# Designing a minibinder against a DUF938 domain-containing protein

The binder covers an exposed β-strand edge and a neighbouring helix on the DUF938 domain-containing protein of Iodidimonas gelatinilytica. In the 86-residue starting design, the first strand pairs with that edge, while the second helix, a loop and the second strand lie around the target helix.

Target sequence: MTEKRYAPATERNRDAILDVLKDHLPAHGQVLELASGTGQHAVYFAPRLAPRIWQPSDLMADNIASISAWTKEMPCETLRDPIRLDASDPAC

Starting binder: GKFNLVIISSVEADSEKEAYEKFKKIRERVVKFLRKNGVKISEKEQKELFEKVFKSLVEKFKEKFPGDEKELYKLIKILLVRFKVQ

A model of the two together, with the target as the first chain:
């Protein structure tokens, strides 16, 4: 419960982003999401973009915990558990 | 066999220009990393895809939120690369 975090912009922009993703994503395969943040987009997009497999990731431990909490509250078979990944580091 | 892999990223920005520059840097790092690890991808094709997707998102924001799109760049996501994996 206290692990979930909220980013206000996500609720406002998610449908516009989803529309654009639907136009440009292949019909199937895996989507690696760098810098997933709170996880609010991941739990919204994954079921709406099935059967694509959604792989969230983030560098920050607090974000990983938040993504995990959102995933447990809103489970989806095509949504994977988050992985720790630093998108700003060229060695990642 | 082969399946599609798409990489998308988020940035926090205060403007379209700042978002574009942040995404451009991330995309360049991702493409470099993939090529260094033996992934066959065309930098020209990936750049063209990124530009098309970013333009589409900006247009969608302006369409759905006229005069109010600035806050939408605070946490946006965009497709960076798309390729097939063996």
């Amino acid at each position: 419960m206290t692990e979930k975090r909220y980013a206000p912009a996500t609720e406002r922009n998610r449908d516009a982003i989803l529309d654009v993703l639907k136009d440009h994503l292949p019909a199937h395969g895996q989507v690696l999401e760098l810098a997933s943040g709170t996880g609010q987009h991941a739990v919204y997009f994954a079921p709406r973009l099935a059967p694509r497999i959604w792989q969230p990731s983030d560098l920050m431990a607090d974000n990983i915990a938040s993504i995990s909490a959102w995933t447990k509250e809103m489970p989806c078979e095509t949504l994977r558990d988050p992985i720790r990944l630093d998108a700003s580091d060229p060695a990642c | 066999g082969k399946f599609n892999l798409v990489i998308i990223s988020s940035v926090e920005a205060d403007s379209e220009k700042e978002a574009y520059e942040k995404f451009k840097k991330i995309r360049e790092r991702v493409v470099k990393f993939l090529r260094k690890n033996g992934v066959k991808i065309s930098e020209k094709e990936q750049k063209e895809l990124f530009e098309k997707v970013f333009k589409s998102l900006v247009e969608k924001f302006k369409e759905k939120f006229p005069g109010d799109e600035k806050e939408l760049y605070k946490l946006i996501k965009i497709l960076l690369v798309r390729f097939k994996v063996q």

All structures and outcomes here are computed, not measured, with each change judged by how a structure prediction model rates the interface. Each trial alters the baseline, the best binder so far.

## 1. I7E and L57I

With I7E and L57I, predicted affinity falls. On the binder's first strand, Ile7 packs against target Leu32 and Leu34, whereas Glu7 reaches only Leu32. In the second helix, Ile57 keeps the contacts of Leu57 with target Ile17 and Val20. A charge beside two leucines is the likelier cause, and the pair is dropped.

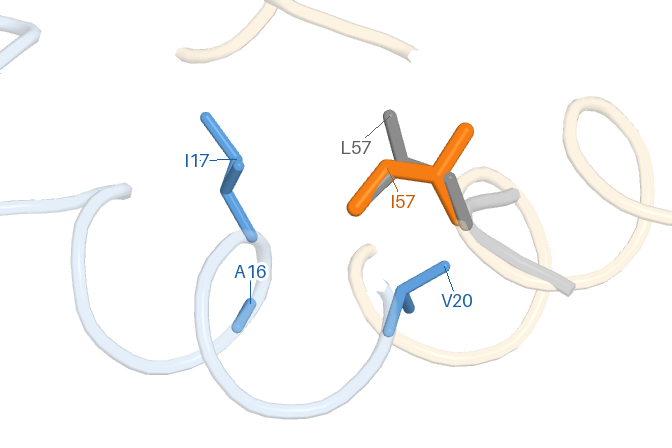
L57I beside target Ala16, Ile17 and Val20, with the old side chain gray, the new one orange and target residues blue. Throughout, dashed lines are the polar contacts of just the one model drawn; a bond that most other predictions lack is treated as absent in the text.

## 2. K60R and K77G

K60R with K77G is predicted to be severely damaging. In the second helix, Arg60 retains the lysine's packing on target Ala16 and Val20 and adds a salt bridge to Asp23. On the second strand, Gly77 gives up a salt bridge to target Glu33 and a hydrogen bond to His41. The binder shifts, rearranging its strand pairing, and neither replacement is kept.

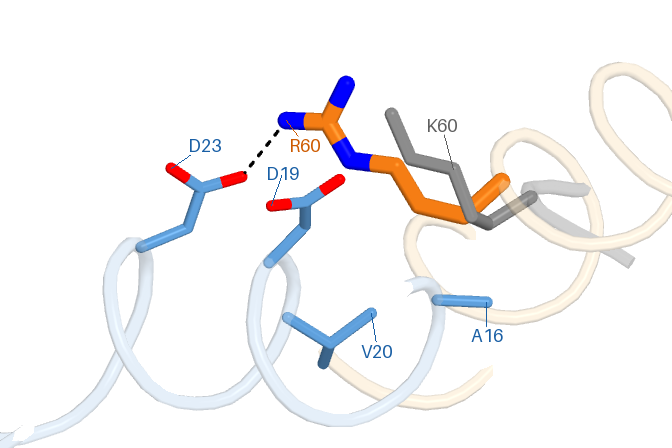
K60R with target Ala16, Asp19, Val20 and Asp23.

## 3. K77V and R82Y

K77V and R82Y are predicted to be tolerated, without improving the baseline. Both second-strand positions lose their contacts: Lys77 with target Glu33 and His41, and Arg82 with His24 and Pro26. Binder Leu79 also leaves target His24. These interactions appear dispensable here, perhaps because valine and tyrosine suit a strand.

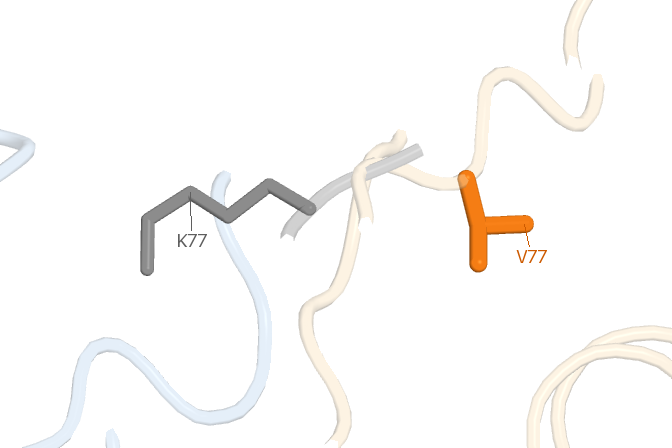
K77V, with the old binder laid onto the new pose and no target residue near enough to draw.

## 4. K60R and F65E

The modelled interaction gets much weaker with K60R and F65E. Arg60 forms salt bridges to target Asp19 and Asp23, while Glu65, in the loop, loses the phenylalanine's faint contact with target Arg12 and Ala16. The binder shifts much as in trial 2. Arg60 is common to both discarded designs, making it a suspect despite its complementary charge.

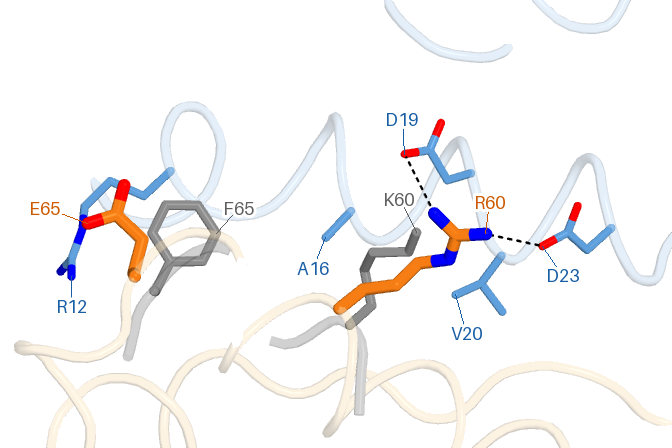
K60R and F65E with target Arg12, Ala16, Asp19, Val20 and Asp23.

## 5. I7F and I8W

I7F and I8W are expected to reduce affinity, so the baseline stands. Phe7 touches target Leu34 but not Leu32. Ile8 packs on target Val31, Glu33 and Trp54 and makes backbone hydrogen bonds to Leu32 and Leu34. Trp8 keeps Glu33 but turns toward Ile17 and Phe45, losing the Leu32 bond. The bulky rings probably disturb the strand pairing.

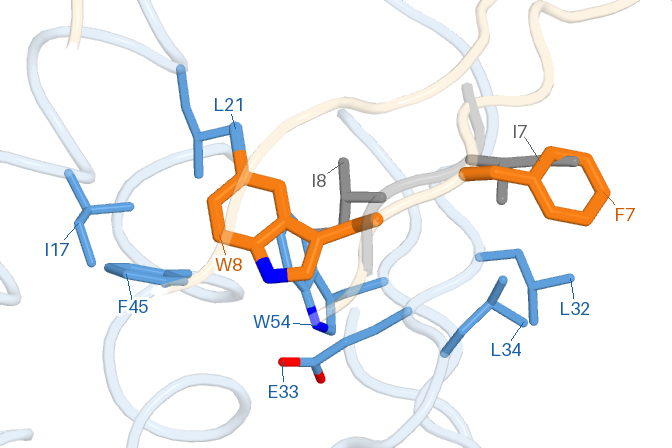
I7F and I8W with target Ile17, Leu21, Leu32, Glu33, Leu34, Phe45 and Trp54.

## 6. R29L and L57M

Predicted affinity holds about level with R29L and L57M, and neither is adopted. In the first helix, Leu29 cannot make the arginine's hydrogen bond to the backbone of target Ser88. Met57 still covers target Ile17 and Val20, suggesting that this patch accepts another flexible hydrophobic side chain.

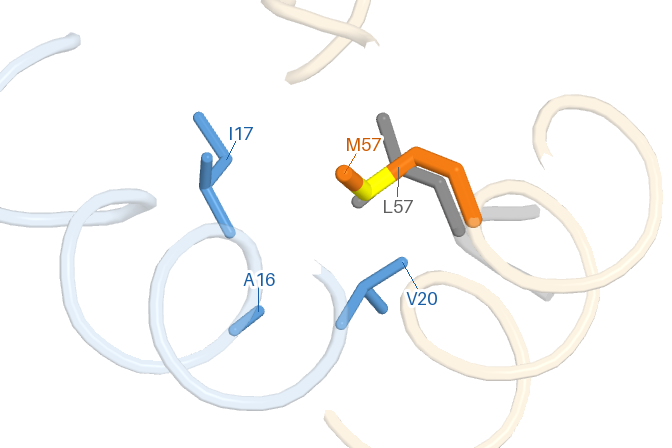
L57M against target Ala16, Ile17 and Val20.

## 7. R29N and K77Y

R29N with K77Y is predicted to be damaging and is set aside. Asn29 loses the bond to target Ser88. Tyr77 packs on target Ile17 and His41 but lacks the lysine's salt bridge and hydrogen bond. Since those losses were tolerated in trials 3 and 6, the fit of the new side chains may matter more.

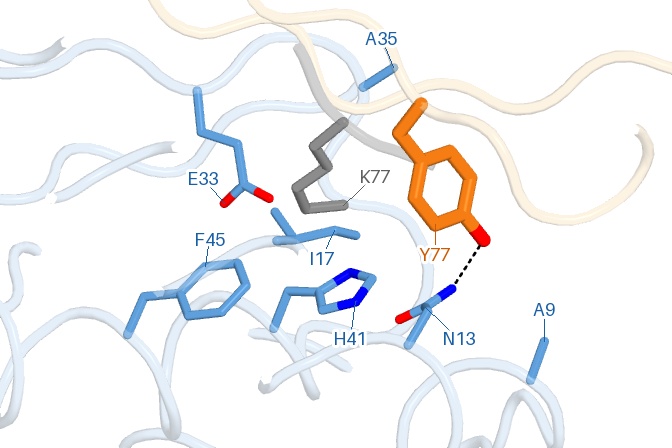
K77Y among target Ala9, Asn13, Ile17, Glu33, Ala35, His41 and Phe45.

## 8. F3E and S10Q

Predicted affinity rises with F3E and S10Q, which form the new baseline. At the start of the first strand, Phe3 only grazes target Gln30, while Glu3 packs against it and forms a hydrogen bond, a natural match for an amide. Gln10 trades the serine's bond to the backbone of target Ala35 for light contact with Ala35, Ser36 and His41. Binder Leu75 and Lys77 also gain packing, on target Ala9 and Ile17 respectively. The credit cannot be divided.

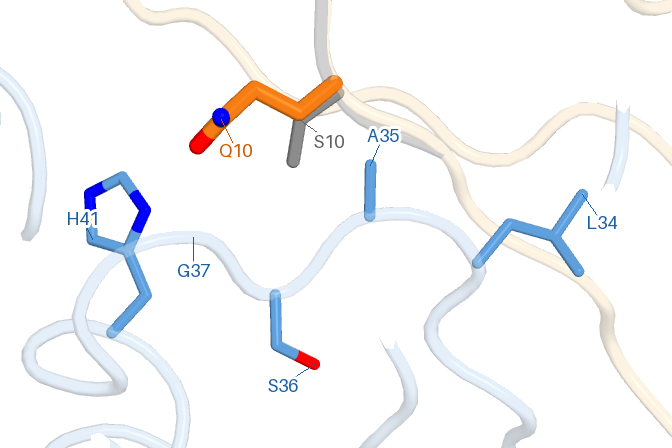
S10Q near target Leu34, Ala35, Ser36, Gly37 and His41.

## 9. V6A and S56E

V6A and S56E leave the modelled interaction essentially unchanged and are not retained. Ala6 preserves the strand's backbone bonds but loses the valine's packing on target Leu25, Pro26 and Val31. In the second helix, Glu56 turns a marginal contact with target His24 into a hydrogen bond, though it sits near the like charge of Asp23. Gains and losses may cancel.

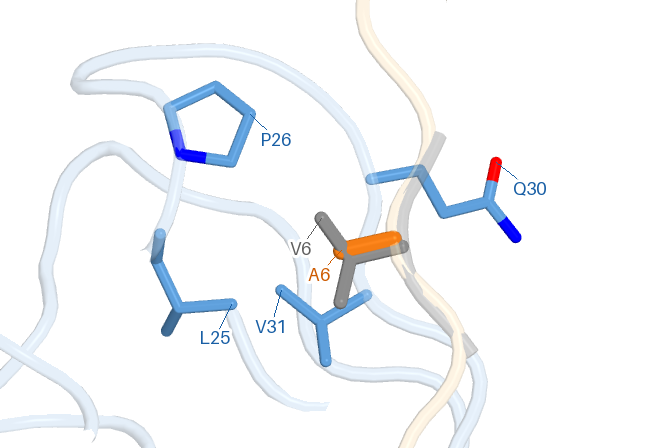
V6A with target Leu25, Pro26, Gln30 and Val31.

## 10. S9D and F61Y

S9D and F61Y are expected to enhance affinity, and both enter the baseline. Asp9 packs on target Leu34 as the serine did. In the second helix, Tyr61 keeps the phenylalanine's contacts with target Asn13 and Ala16, loses Ile17 and gains a hydrogen bond to Arg12. Binder Lys77 swaps its bond to target His41 for one to the Ala35 backbone. A hydroxyl plausibly suits this polar end of the target helix, though it is not tested alone.

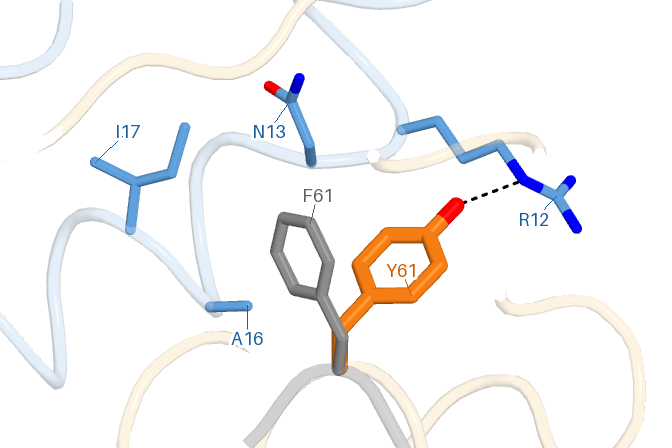
F61Y with target Arg12, Asn13, Ala16 and Ile17.

## 11. Y61H and L79A

With Y61H and L79A, predicted affinity falls sharply. His61 retains only target Ala16, losing Arg12 and Asn13, and Ala79 no longer reaches target His24. Binder Leu57 also leaves target Ala16 and Ile17. Looser packing along the target helix may be responsible, and the baseline stays.

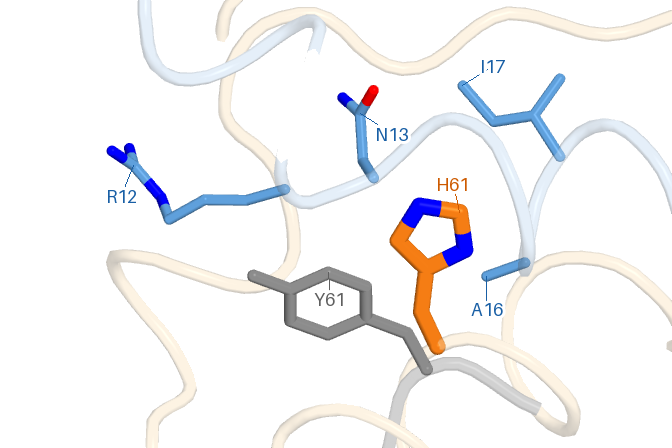
Y61H with target Arg12, Asn13, Ala16 and Ile17.

## 12. I8W and F65M

I8W and F65M are predicted to be strongly damaging and are rejected. Met65 packs on target Arg12 just as Phe65 does in the baseline. Trp8, however, loses the isoleucine's packing and backbone bonds, merely brushing target Leu34. Together with trial 5, this suggests that tryptophan is too large here.

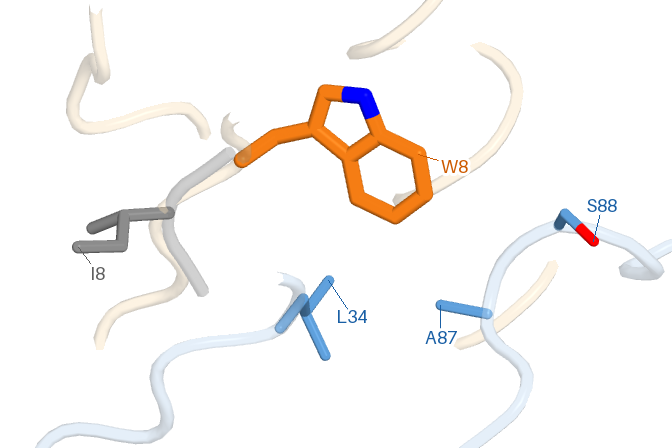
I8W with target Leu34, Ala87 and Ser88, the old binder laid onto the new pose.

## 13. R29F and K60F

R29F and K60F make the modelled interaction far weaker, so neither stays. Phe29 exchanges a hydrogen bond to the backbone of target Ala87 for packing on Ala87 and Pro90. Phe60 covers target Ala16, Asp19 and Val20 but loses the salt bridge that Lys60 makes to Asp23 in the baseline. A ring beside two aspartates may be a poor substitute for a positive charge.

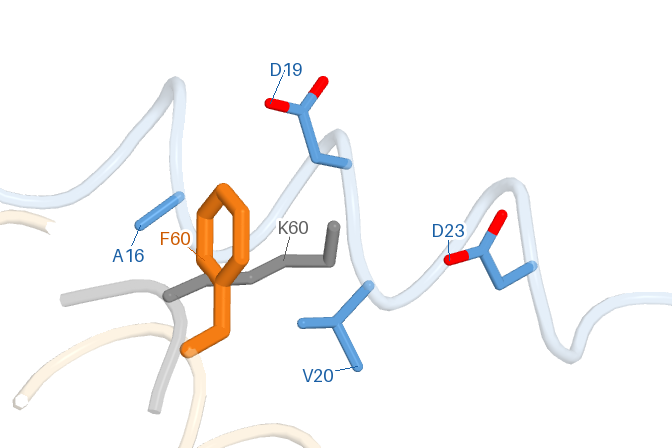
K60F with target Ala16, Asp19, Val20 and Asp23.

## 14. Y61S and F65H

Y61S with F65H is predicted to be advantageous and becomes the baseline. Ser61 gives up the tyrosine's contacts, apart from a faint one with target Ala16. His65 keeps the packing on target Arg12 and adds a hydrogen bond to its backbone. Binder Lys74 gains a backbone bond to target Asn13, and binder Ile76 now packs on Asn13 and Ile17. The small serine may let the loop and second strand settle closer, so the tyrosine's bond appears replaceable.

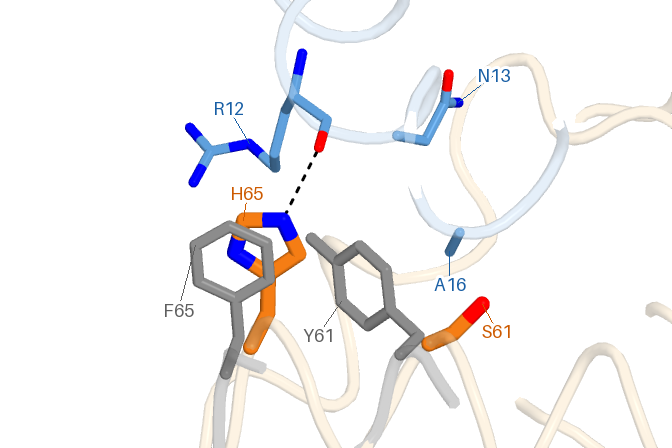
Y61S and F65H with target Arg12, Asn13 and Ala16.

## 15. F23L and I76V

F23L and I76V are expected to reduce affinity greatly, and the baseline is retained. Binder position 23, in the first helix, has no stable target contact with either side chain. The shorter Val76 loses target Asn13 and Ile17, and binder Lys74 loses its bond to Asn13. That could explain the drop, although Leu23 might also alter the binder's own packing.

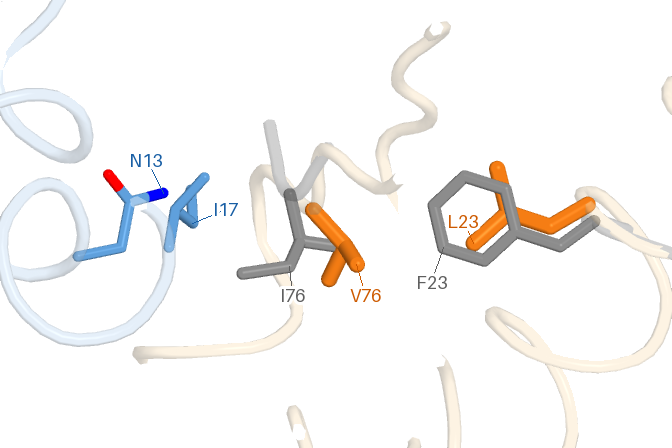
I76V and F23L, with target Asn13 and Ile17.

## 16. N4Q and V53D

Predicted affinity falls steeply with N4Q and V53D, which are discarded. In the baseline, Asn4 packs on target Pro26 and hydrogen-bonds to the backbones of His28 and Gln30, while Val53 in the second helix rests on target His24. The variant cannot be placed reliably, so its contacts offer no explanation. Either the longer amide or the new charge could be disruptive.

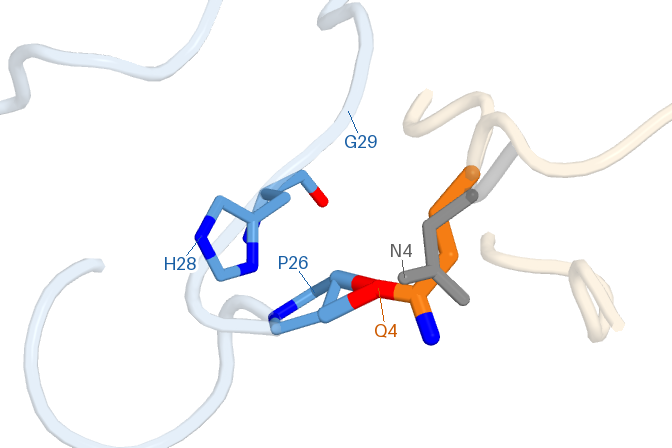
N4Q with target Pro26, His28 and Gly29.

## 17. L57M and K77M

The modelled interaction gets much weaker with L57M and K77M, and neither is kept. Met57 keeps target Ile17 and Val20 and adds Ala16. Met77 loses all the lysine's contacts with target Ile17, Glu33 and His41, and the binder shifts as in trials 2 and 4. Met57 was tolerated on an earlier baseline, which points toward Met77, but lost charge is an incomplete explanation because Val77 was tolerated too.

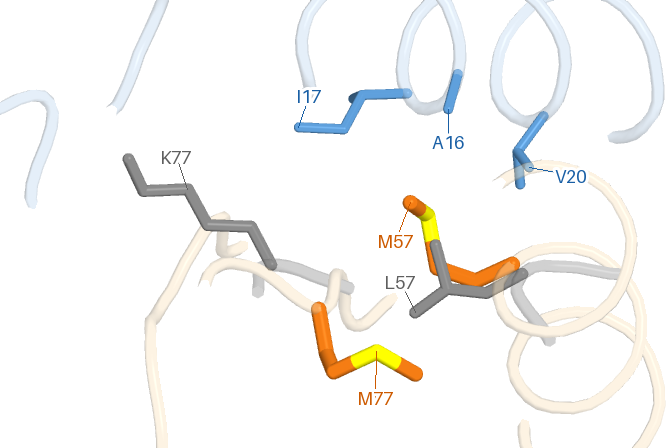
K77M and L57M with target Ala16, Ile17 and Val20, the old binder laid onto the new pose.

## The best design

The design from trial 14 is the best overall, with a confidently modelled interface and far higher predicted affinity than the start. It carries F3E, S9D, S10Q, F61S and F65H.

Final binder: GKENLVIIDQVEADSEKEAYEKFKKIRERVVKFLRKNGVKISEKEQKELFEKVFKSLVEKSKEKHPGDEKELYKLIKILLVRFKVQ

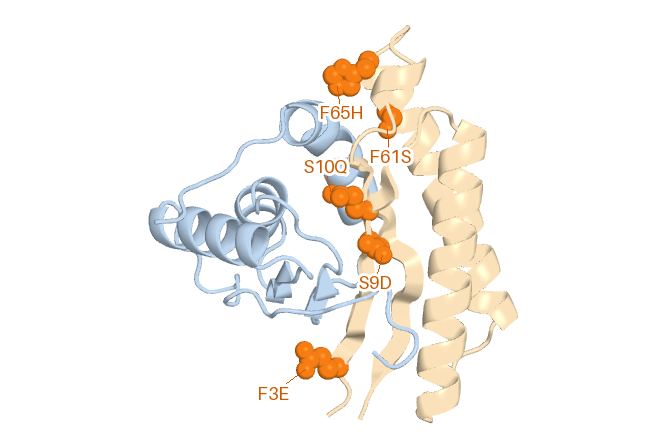
The final complex, with the target pale blue, the binder pale orange and side chains that differ from the start as orange spheres.

## What this target wants

Because replacements came in pairs, preferences at single positions are inferences. The predictions favor an intact backbone pairing between binder positions 4, 6 and 8 and target Gln30, Leu32 and Leu34. They support Asn4, isoleucines at 7 and 8, and polar residues at 3, 9 and 10.

Along the target helix, they favor leucine or possibly methionine at binder position 57 over target Ile17 and Val20, Val53 against target His24, and Lys60 near target Asp19 and Asp23. Around target Arg12 and Asn13, the favored binder combination is a small Ser61, a hydrogen-bonding His65 and Ile76. Lysine is the safest choice at binder position 77, facing target Glu33 and His41, although valine was tolerated once.

The predictions argue against glutamate or phenylalanine at binder position 7, tryptophan at 8, arginine or phenylalanine at 60, and glycine, tyrosine or methionine at 77. They also discourage shortening Ile76 or putting a charge at 53. Extra salt bridges or packing bring no predicted benefit in the designs where the strand pairing is disturbed.